A lone tyrosine was the only aromatic residue at this site on the L,D-TPase catalytic domain of YqjB, a putative L,D-transpeptidase from Bacillus subtilis. The rest of the site lay mostly on strands and mixed aliphatic side chains with polar and charged ones.

Target sequence: PYVIVNKRTNELAVILDNKVEGVYSVATGKTDDLTPEGEFSVTVKAENPYYRKKNIEGGSPDNPLGARWIGFDAKGTDGRIYGIHGTNREESVGKFVSNGCIRMHNDEVVHLFQTIPVGTRVLIT

Starting minibinder, 66 residues: GLEIDFSEFDNFKEQAEAAEEFKKEVLKEGKSPLARKLRKMPPEFQQAFVFLEMRKNKNAARLLLQ

This is the structural model for those sequences.
């Protein structure tokens, strides 16, 4: 499978065997340069991720990462800096509001997490 | 140029097929910023990119089906 993100429309598509499996609304960076463009790979996946910046437990309603973390290797990072993740602010999905990561509705990121393995290619354009 | 209206398709499969036809026409012309961007990306991403780019463009798919 592979994933493509369109920052102009704030949409993410999952492609399996050359067929569109799903299309999801996302939030991306406040400015164009915050969400990196290019081809990357999923390197890390975590359920109920811990939010280290403010020491917020996974699963907490205060945790801005929401239900899942799917990290990718943008800008030479190891998947712990840039990722596709859920949210504790569902109303923000579809808007240019993040600090660079890609936000999804929690139920949709849970499905994406189940669908794509580590190594999945991600194109952000 | 070409315009596709994805709102006239009932499901993603039809929308993706229309996007493939639109992609072929864009690349055939060779002149647009979209054609240049498509040529620079890996071929396996081209259909999905066009699909997402044109999903909200109301006239693109209709023109390909006429």
């Amino acid at each position: 499978p592979y994933v493509i993100v369109n920052k102009r429309t704030n949409e993410l598509a999952v492609i399996l065997d050359n067929k569109v499996e799903g299309v999801y609304s996302v939030a991306t960076g406040k400015t164009d340069d915050l969400t990196p463009e290019g081809e990357f790979s999923v390197t890390v996946k975590a359920e109920n991720p811990y939010y280290r910046k403010k020491n917020i437990e996974g699963g907490s309603p205060d945790n801005p990462l929401g239900a899942r973390w799917i990290g990718f290797d943008a800008k030479g990072t190891d998947g712990r800096i840039y990722g596709i993740h859920g949210t504790n602010r569902e109303e923000s999905v579809g808007k240019f509001v993040s600090n660079g990561c890609i936000r999804m509705h929690n139920d949709e990121v849970v499905h994406l997490f189940q669908t794509i393995p580590v190594g999945t290619r991600v194109l952000i354009t | 140029g070409l315009e596709i209206d994805f709102s006239e398709f009932d499901n993603f499969k039809e929308q993706a097929e229309a996007a493939e036809e639109f992609k072929k026409e864009v690349l055939k012309e060779g002149k647009s910023p979209l054609a240049r961007k498509l040529r620079k990306m890996p071929p396996e991403f081209q259909q999905a990119f066009v699909f997402l780019e044109m999903r909200k463009n109301k006239n693109a798919a209709r023109l390909l089906l006429q």

Every structure and outcome described here was predicted by computation, and none was measured. A script chose the mutations and applied them to the best design so far, called the incumbent. All mutations were in the binder.

## Variant 1: Glu8Lys, Glu29Arg, Glu44Gln

With Glu8Lys, Glu29Arg and Glu44Gln adopted, the target was predicted to be held more tightly. The starting design could not be placed reliably, whereas this one docked with Gln44, on helix 3, making a backbone hydrogen bond to target Tyr2. Binder Lys8 and Arg29 found no lasting partner. Removing negative charge may have suited a site bearing glutamates, but no single mutation could be credited. The variant became the incumbent.

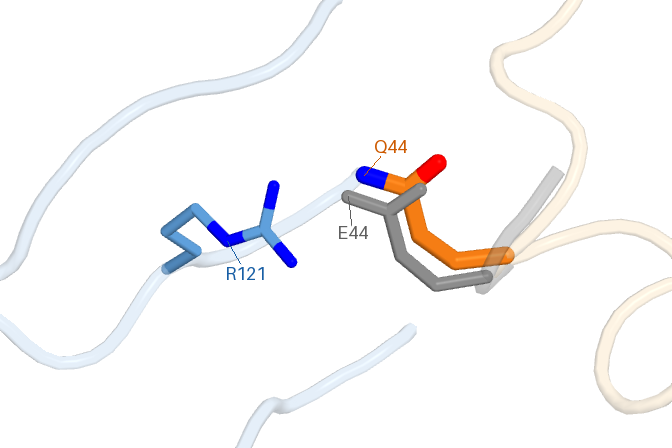
Glu44Gln near target Arg121, with the old side chain in gray, the new one in orange and the target residue in blue. The close-ups each come from a single predicted structure, whose polar contacts are dashed; a bond that most other predictions lack is treated as absent in the text.

## Variant 2: Leu34Glu

The predicted outcome of Leu34Glu was a loss of binding. Leu34, on helix 2, had rested against target Arg8, and glutamate failed to engage that arginine despite its opposite charge. Binder Glu53 also stopped packing against Arg8, and binder Lys37 lost its salt bridge to target Glu37. The incumbent stayed.

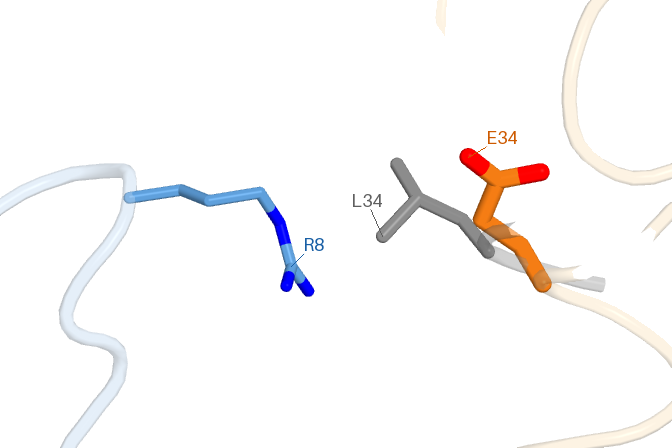
Leu34Glu beside target Arg8.

## Variant 3: Phe12Leu, Leu34Gln

The model suggested that Phe12Leu with Leu34Gln left affinity slightly higher. On helix 1, Leu12 kept target Val23 but let go of Val20, while Gln34 only grazed target Arg8. The hydrogen bond from binder Gln44 to target Tyr2 disappeared, as did the contact of binder Ala48 with target Ile4. These losses did not explain the small gain. Both mutations were carried forward.

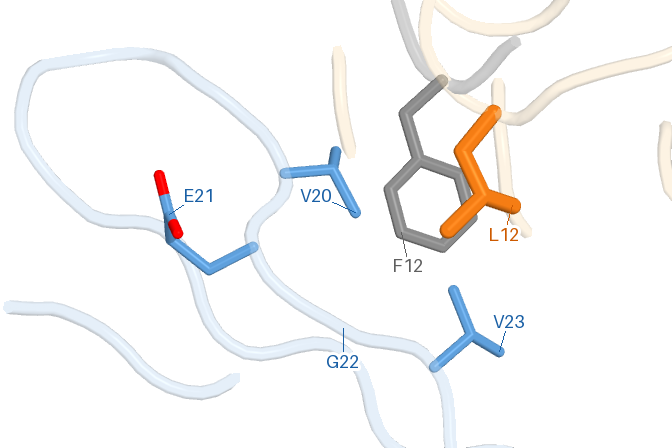
Phe12Leu beside the target stretch from Val20 to Val23.

## Variant 4: Asp10Thr, Gln34Glu

With Asp10Thr and Gln34Glu in place, the target was expected to be held more weakly. Binder loop position 10 had no stable contact in either form, and Glu34 gave up glutamine's faint touch on target Arg8. Binder Phe49 left target Ile4, although the Gln44 and Ala48 contacts lost in variant 3 returned. The echo of variant 2 cast suspicion on Glu34, but it was not isolated here. Neither mutation was kept.

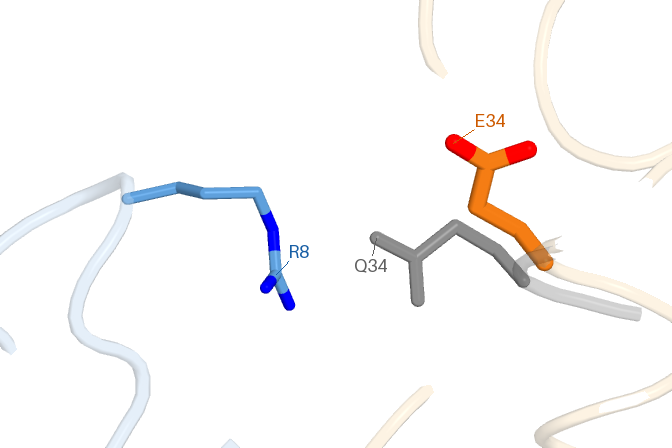
Gln34Glu beside target Arg8.

## Variant 5: Leu52Tyr

The computed outcome of Leu52Tyr was a large loss of binding. Leu52, on helix 3, had nestled among target Ile4, Asn6 and Ala13, and with tyrosine no dependable docking emerged. A long, rigid ring ending in a hydroxyl probably could not fit where the helix lay close to the strands. Leucine stayed.

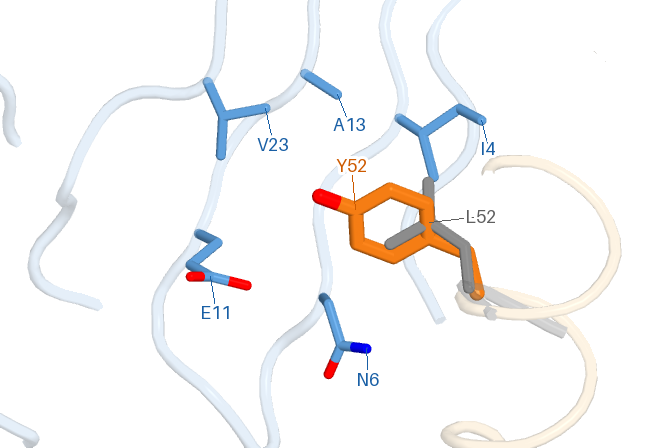
Leu52Tyr among target Ile4, Asn6, Glu11, Ala13 and Val23, with the old binder laid onto the new pose.

## Variant 6: Phe49Tyr, Glu53Tyr, Lys56Arg

The model suggested that Phe49Tyr, Glu53Tyr and Lys56Arg together left affinity slightly lower. Tyr49 preserved the packing against target Ile4 and Thr125. Tyr53 merely leaned on target Asn6 and Arg8, where glutamate had made a hydrogen bond and a salt bridge, respectively. Arg56 exchanged a salt bridge with target Glu11 for a hydrogen bond to the Arg8 backbone and contact with Thr9. The new contacts may not quite have repaid the lost charge pairs, and the incumbent stood.

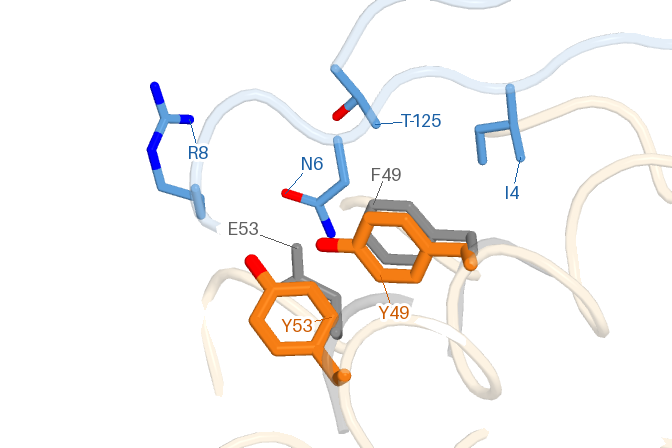
Phe49Tyr and Glu53Tyr with target Ile4, Asn6, Arg8 and Thr125.

## Variant 7: Leu12Phe, Lys13Glu

With Leu12Phe and Lys13Glu adopted, the target was predicted to be held about as tightly as before. Phe12 spread beyond target Val23 to Val20 and Gly22, while binder position 13 remained unengaged. Shifts elsewhere went both ways: binder Ala48 regained target Ile4, for example, but binder Phe45 left target Arg121. The ring's wider footprint brought no evident net benefit, and the incumbent was retained.

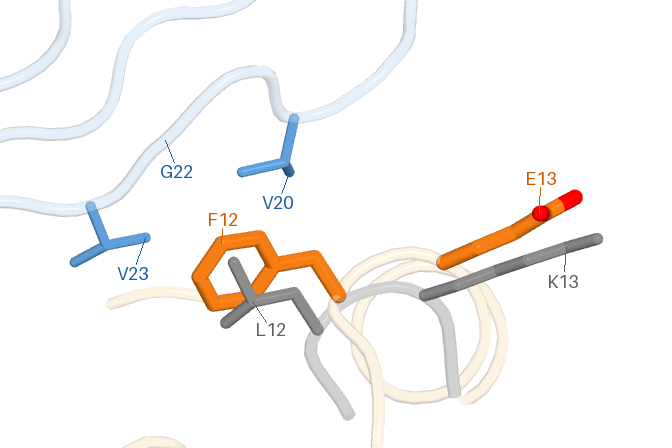
Leu12Phe and Lys13Glu with target Val20, Gly22 and Val23.

## Variant 8: Phe45Gln

The modelled outcome of Phe45Gln was a severe loss of binding. From helix 3, Phe45 had lain against target Tyr2, Glu39, Arg121 and Leu123, and without it the binder had no credible placement. The target's ring, its leucine and the carbon stems of its charged residues presumably needed a broad nonpolar partner, which an amide could not supply. The mutation was dropped.

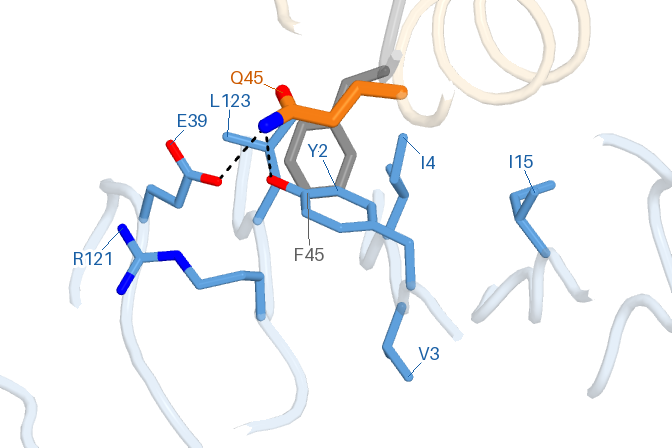
Phe45Gln among target residues including Tyr2, Glu39, Arg121 and Leu123.

## Variant 9: Arg55Lys

The model suggested that Arg55Lys left affinity far lower. Arg55, on helix 3, had formed a salt bridge with target Glu11 while lying against both Glu11 and Val23. Lysine kept the charge, yet the binding position became uncertain. Arginine's longer reach and flat guanidinium group, able to pack and donate hydrogen bonds at once, were the likely difference. The incumbent kept arginine.

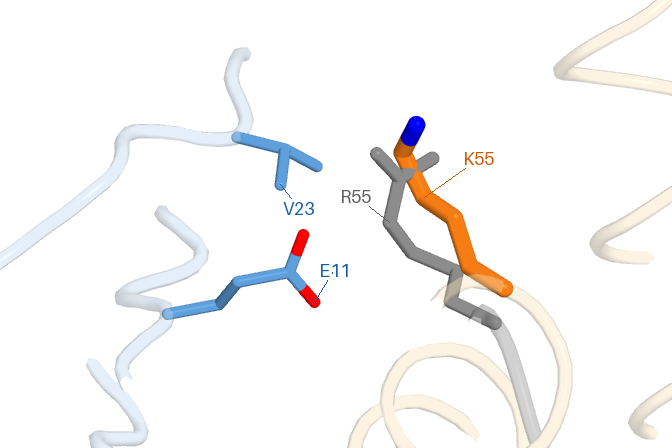
Arg55Lys with target Glu11 and Val23.

## Variant 10: Phe51Trp

With Phe51Trp in place, the target was expected to be held more weakly. Both rings reached target Val20 and Val23 from helix 3, so the extra bulk found no new partner. Binder Lys37 lost its hydrogen bond to target Thr125 and binder Phe45 left target Arg121, although binder Leu52 gained target Val23. The larger ring may have nudged the helix out of its seat. It was not kept.

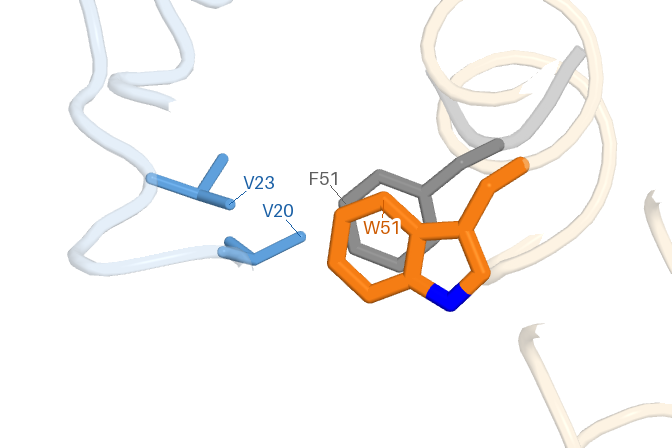
Phe51Trp with target Val20 and Val23.

## Variant 11: Leu12Val

The predicted outcome of Leu12Val was a large gain in binding. Leucine had pressed against target Val23, whereas valine only brushed Val20 and Val23, and binder Phe45 picked up target Ile15. The shorter side chain may have let the rest of the binder settle, though the contacts did not account for so large a change. This variant became the incumbent.

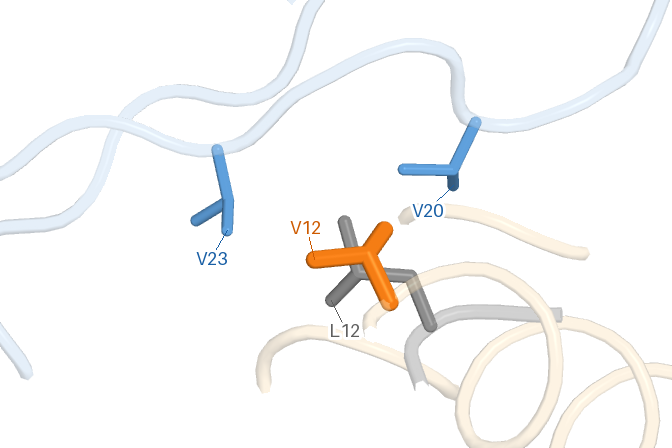
Leu12Val with target Val20 and Val23.

## Variant 12: Ala48Ile

The model suggested that Ala48Ile left affinity much lower. Ala48, on helix 3, had touched target Ile15, and isoleucine reached Ile4 and Ala13 as well. Binder Phe45, however, lost target Ile15, Glu39 and Arg121, while the binder's N-terminal segment met target Asn18 and Lys19. Added bulk beneath the helix seemed to displace the neighbouring ring, at a cost the new contacts could not cover. Alanine stayed.

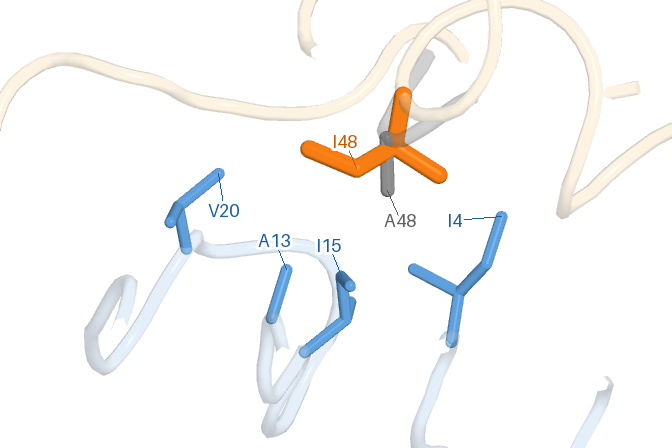
Ala48Ile with target Ile4, Ala13, Ile15 and Val20.

## Variant 13: Phe51Leu

With Phe51Leu adopted, the target was predicted to be held more tightly. Leu51 kept target Val20 and released Val23, which binder Val12 and Leu52 now covered. Binder Ala16 also reached target Val20, although binder Phe45 and Leu52 left target Ile15 and Ile4, respectively. Read alongside the tryptophan result, this implied that a smaller residue here let helix 1 close in. The variant took over as incumbent.

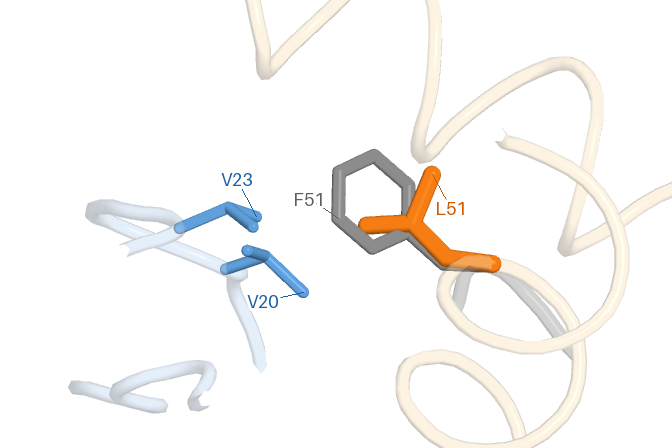
Phe51Leu with target Val20 and Val23.

## Variant 14: Val12Phe, Phe22Leu, Arg62Lys

The computed outcome of Val12Phe, Phe22Leu and Arg62Lys was a loss of binding. Phe12 touched target Gly22 as well as Val23, but binder Ala16 left target Val20 and binder Arg55 no longer packed against target Glu11. Binder positions 22 and 62, on helices 1 and 4, had no persistent target contact before or after. The loss could not be assigned to one mutation, and none was kept.

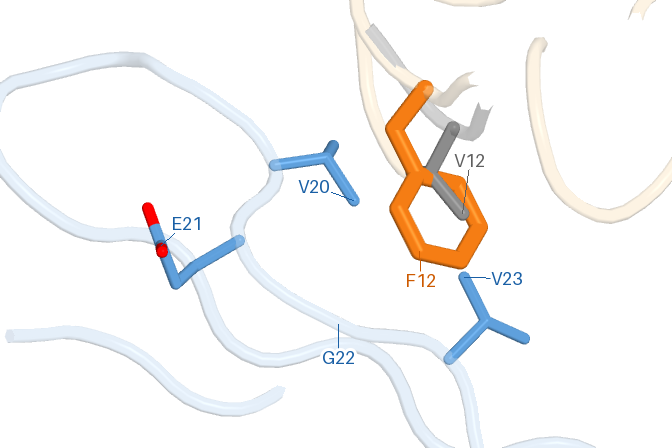
Val12Phe beside the target stretch from Val20 to Val23.

## Variant 15: Val12Phe

The model suggested that Val12Phe alone left affinity slightly lower. The ring spanned target Val20, Glu21, Gly22 and Val23, where valine had met only Val23, so the contacts offered no clear reason for the decline. The milder result hinted that Phe22Leu, Arg62Lys or both had added to the previous loss. Valine stayed.

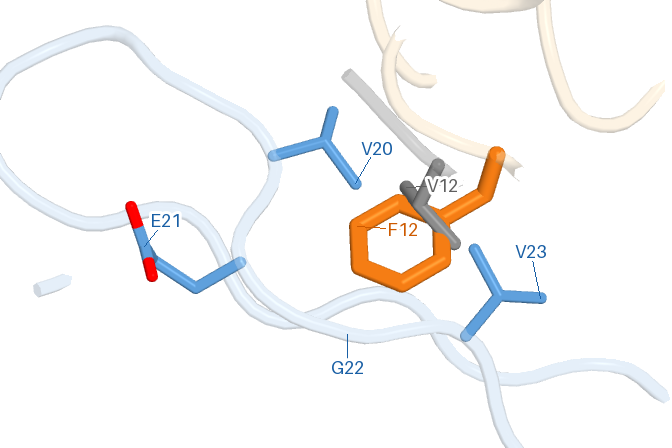
Val12Phe with target Val20, Glu21, Gly22 and Val23.

## Variant 16: Gln15Arg

With Gln15Arg in place, the target was expected to be held far more weakly. Neither side chain at this helix 1 position engaged the target steadily. Even so, binder Val12, Ala16 and Phe45 lost target Val23, Val20 and Arg121, respectively, while helix 2 gained contact with target Arg8 and Glu37. The binder appeared to have tilted, for reasons the contacts did not reveal. The incumbent stood.

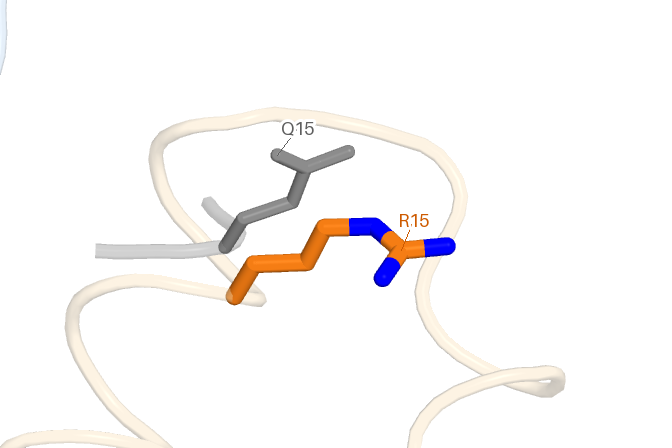
Gln15Arg, with no target residue near enough to be drawn.

## Variant 17: Glu3Asn

The modelled outcome of Glu3Asn was no real change in binding. This loop position had no regular partner on the target in either form, which probably explained its tolerance. Binder Gln44 gained a hydrogen bond to target Tyr2, and binder Arg55 lost packing against target Glu11. The mutation was not carried forward.

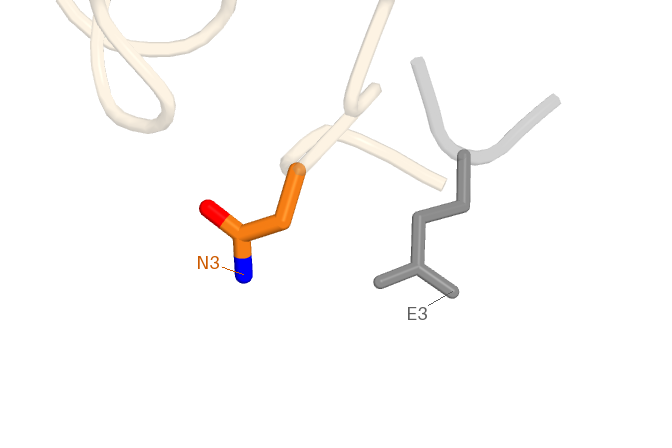
Glu3Asn, with the old binder laid onto the new pose and no target residue near enough to be drawn.

## Variant 18: Leu51Trp

The model suggested that Leu51Trp left affinity far lower. Leu51 had sat against target Val20, and the tryptophan variant could not be docked with any certainty. As in variant 10, the indole was probably too large for the space beside the target's valines. Leucine was retained.

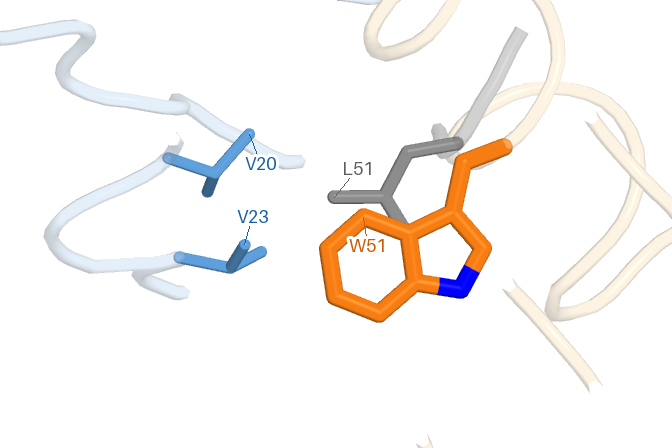
Leu51Trp with target Val20 and Val23.

## The best design and what the target wanted

Variant 13 was the best design overall: GLEIDFSKFDNVKEQAEAAEEFKKEVLKRGKSPQARKLRKMPPQFQQAFVLLEMRKNKNAARLLLQ

It carried Glu8Lys, Phe12Val, Glu29Arg, Leu34Gln, Glu44Gln and Phe51Leu. Its predicted binding was far better than that of the start, though its interface was modelled with only moderate confidence.

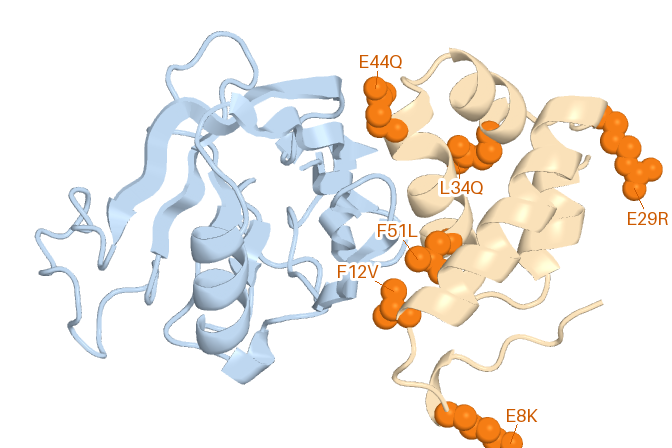
The final complex, with the target in pale blue, the binder in pale orange and the side chains that differ from the start as orange spheres.

The predictions favored an interface carried by binder helix 3, with side chains closely matched to the available space. They called for a broad nonpolar ring at 45 against target Tyr2, Arg121 and Leu123, a small residue at 48 over target Ile15, and leucines at 51 and 52 across target Val20, Ala13 and Val23. Binder Phe49 covered target Ile4 and Thr125, though it was never varied alone. On helix 1, valine did best at 12, joining binder Ala16 against the target's valines.

At the polar edge, the predictions favored arginine at binder position 55, paired with target Glu11. More tentatively, they supported binder Glu53 facing target Asn6 and Arg8, and binder Lys56 beside target Glu11. The binder changes they disfavored were extra bulk at 48, 51 or 52, glutamine at 45, lysine at 55, glutamate at 34 and arginine at 15. On this surface, a side chain that left its neighbours seated tended to give better predicted binding than a larger one that touched more of the target itself.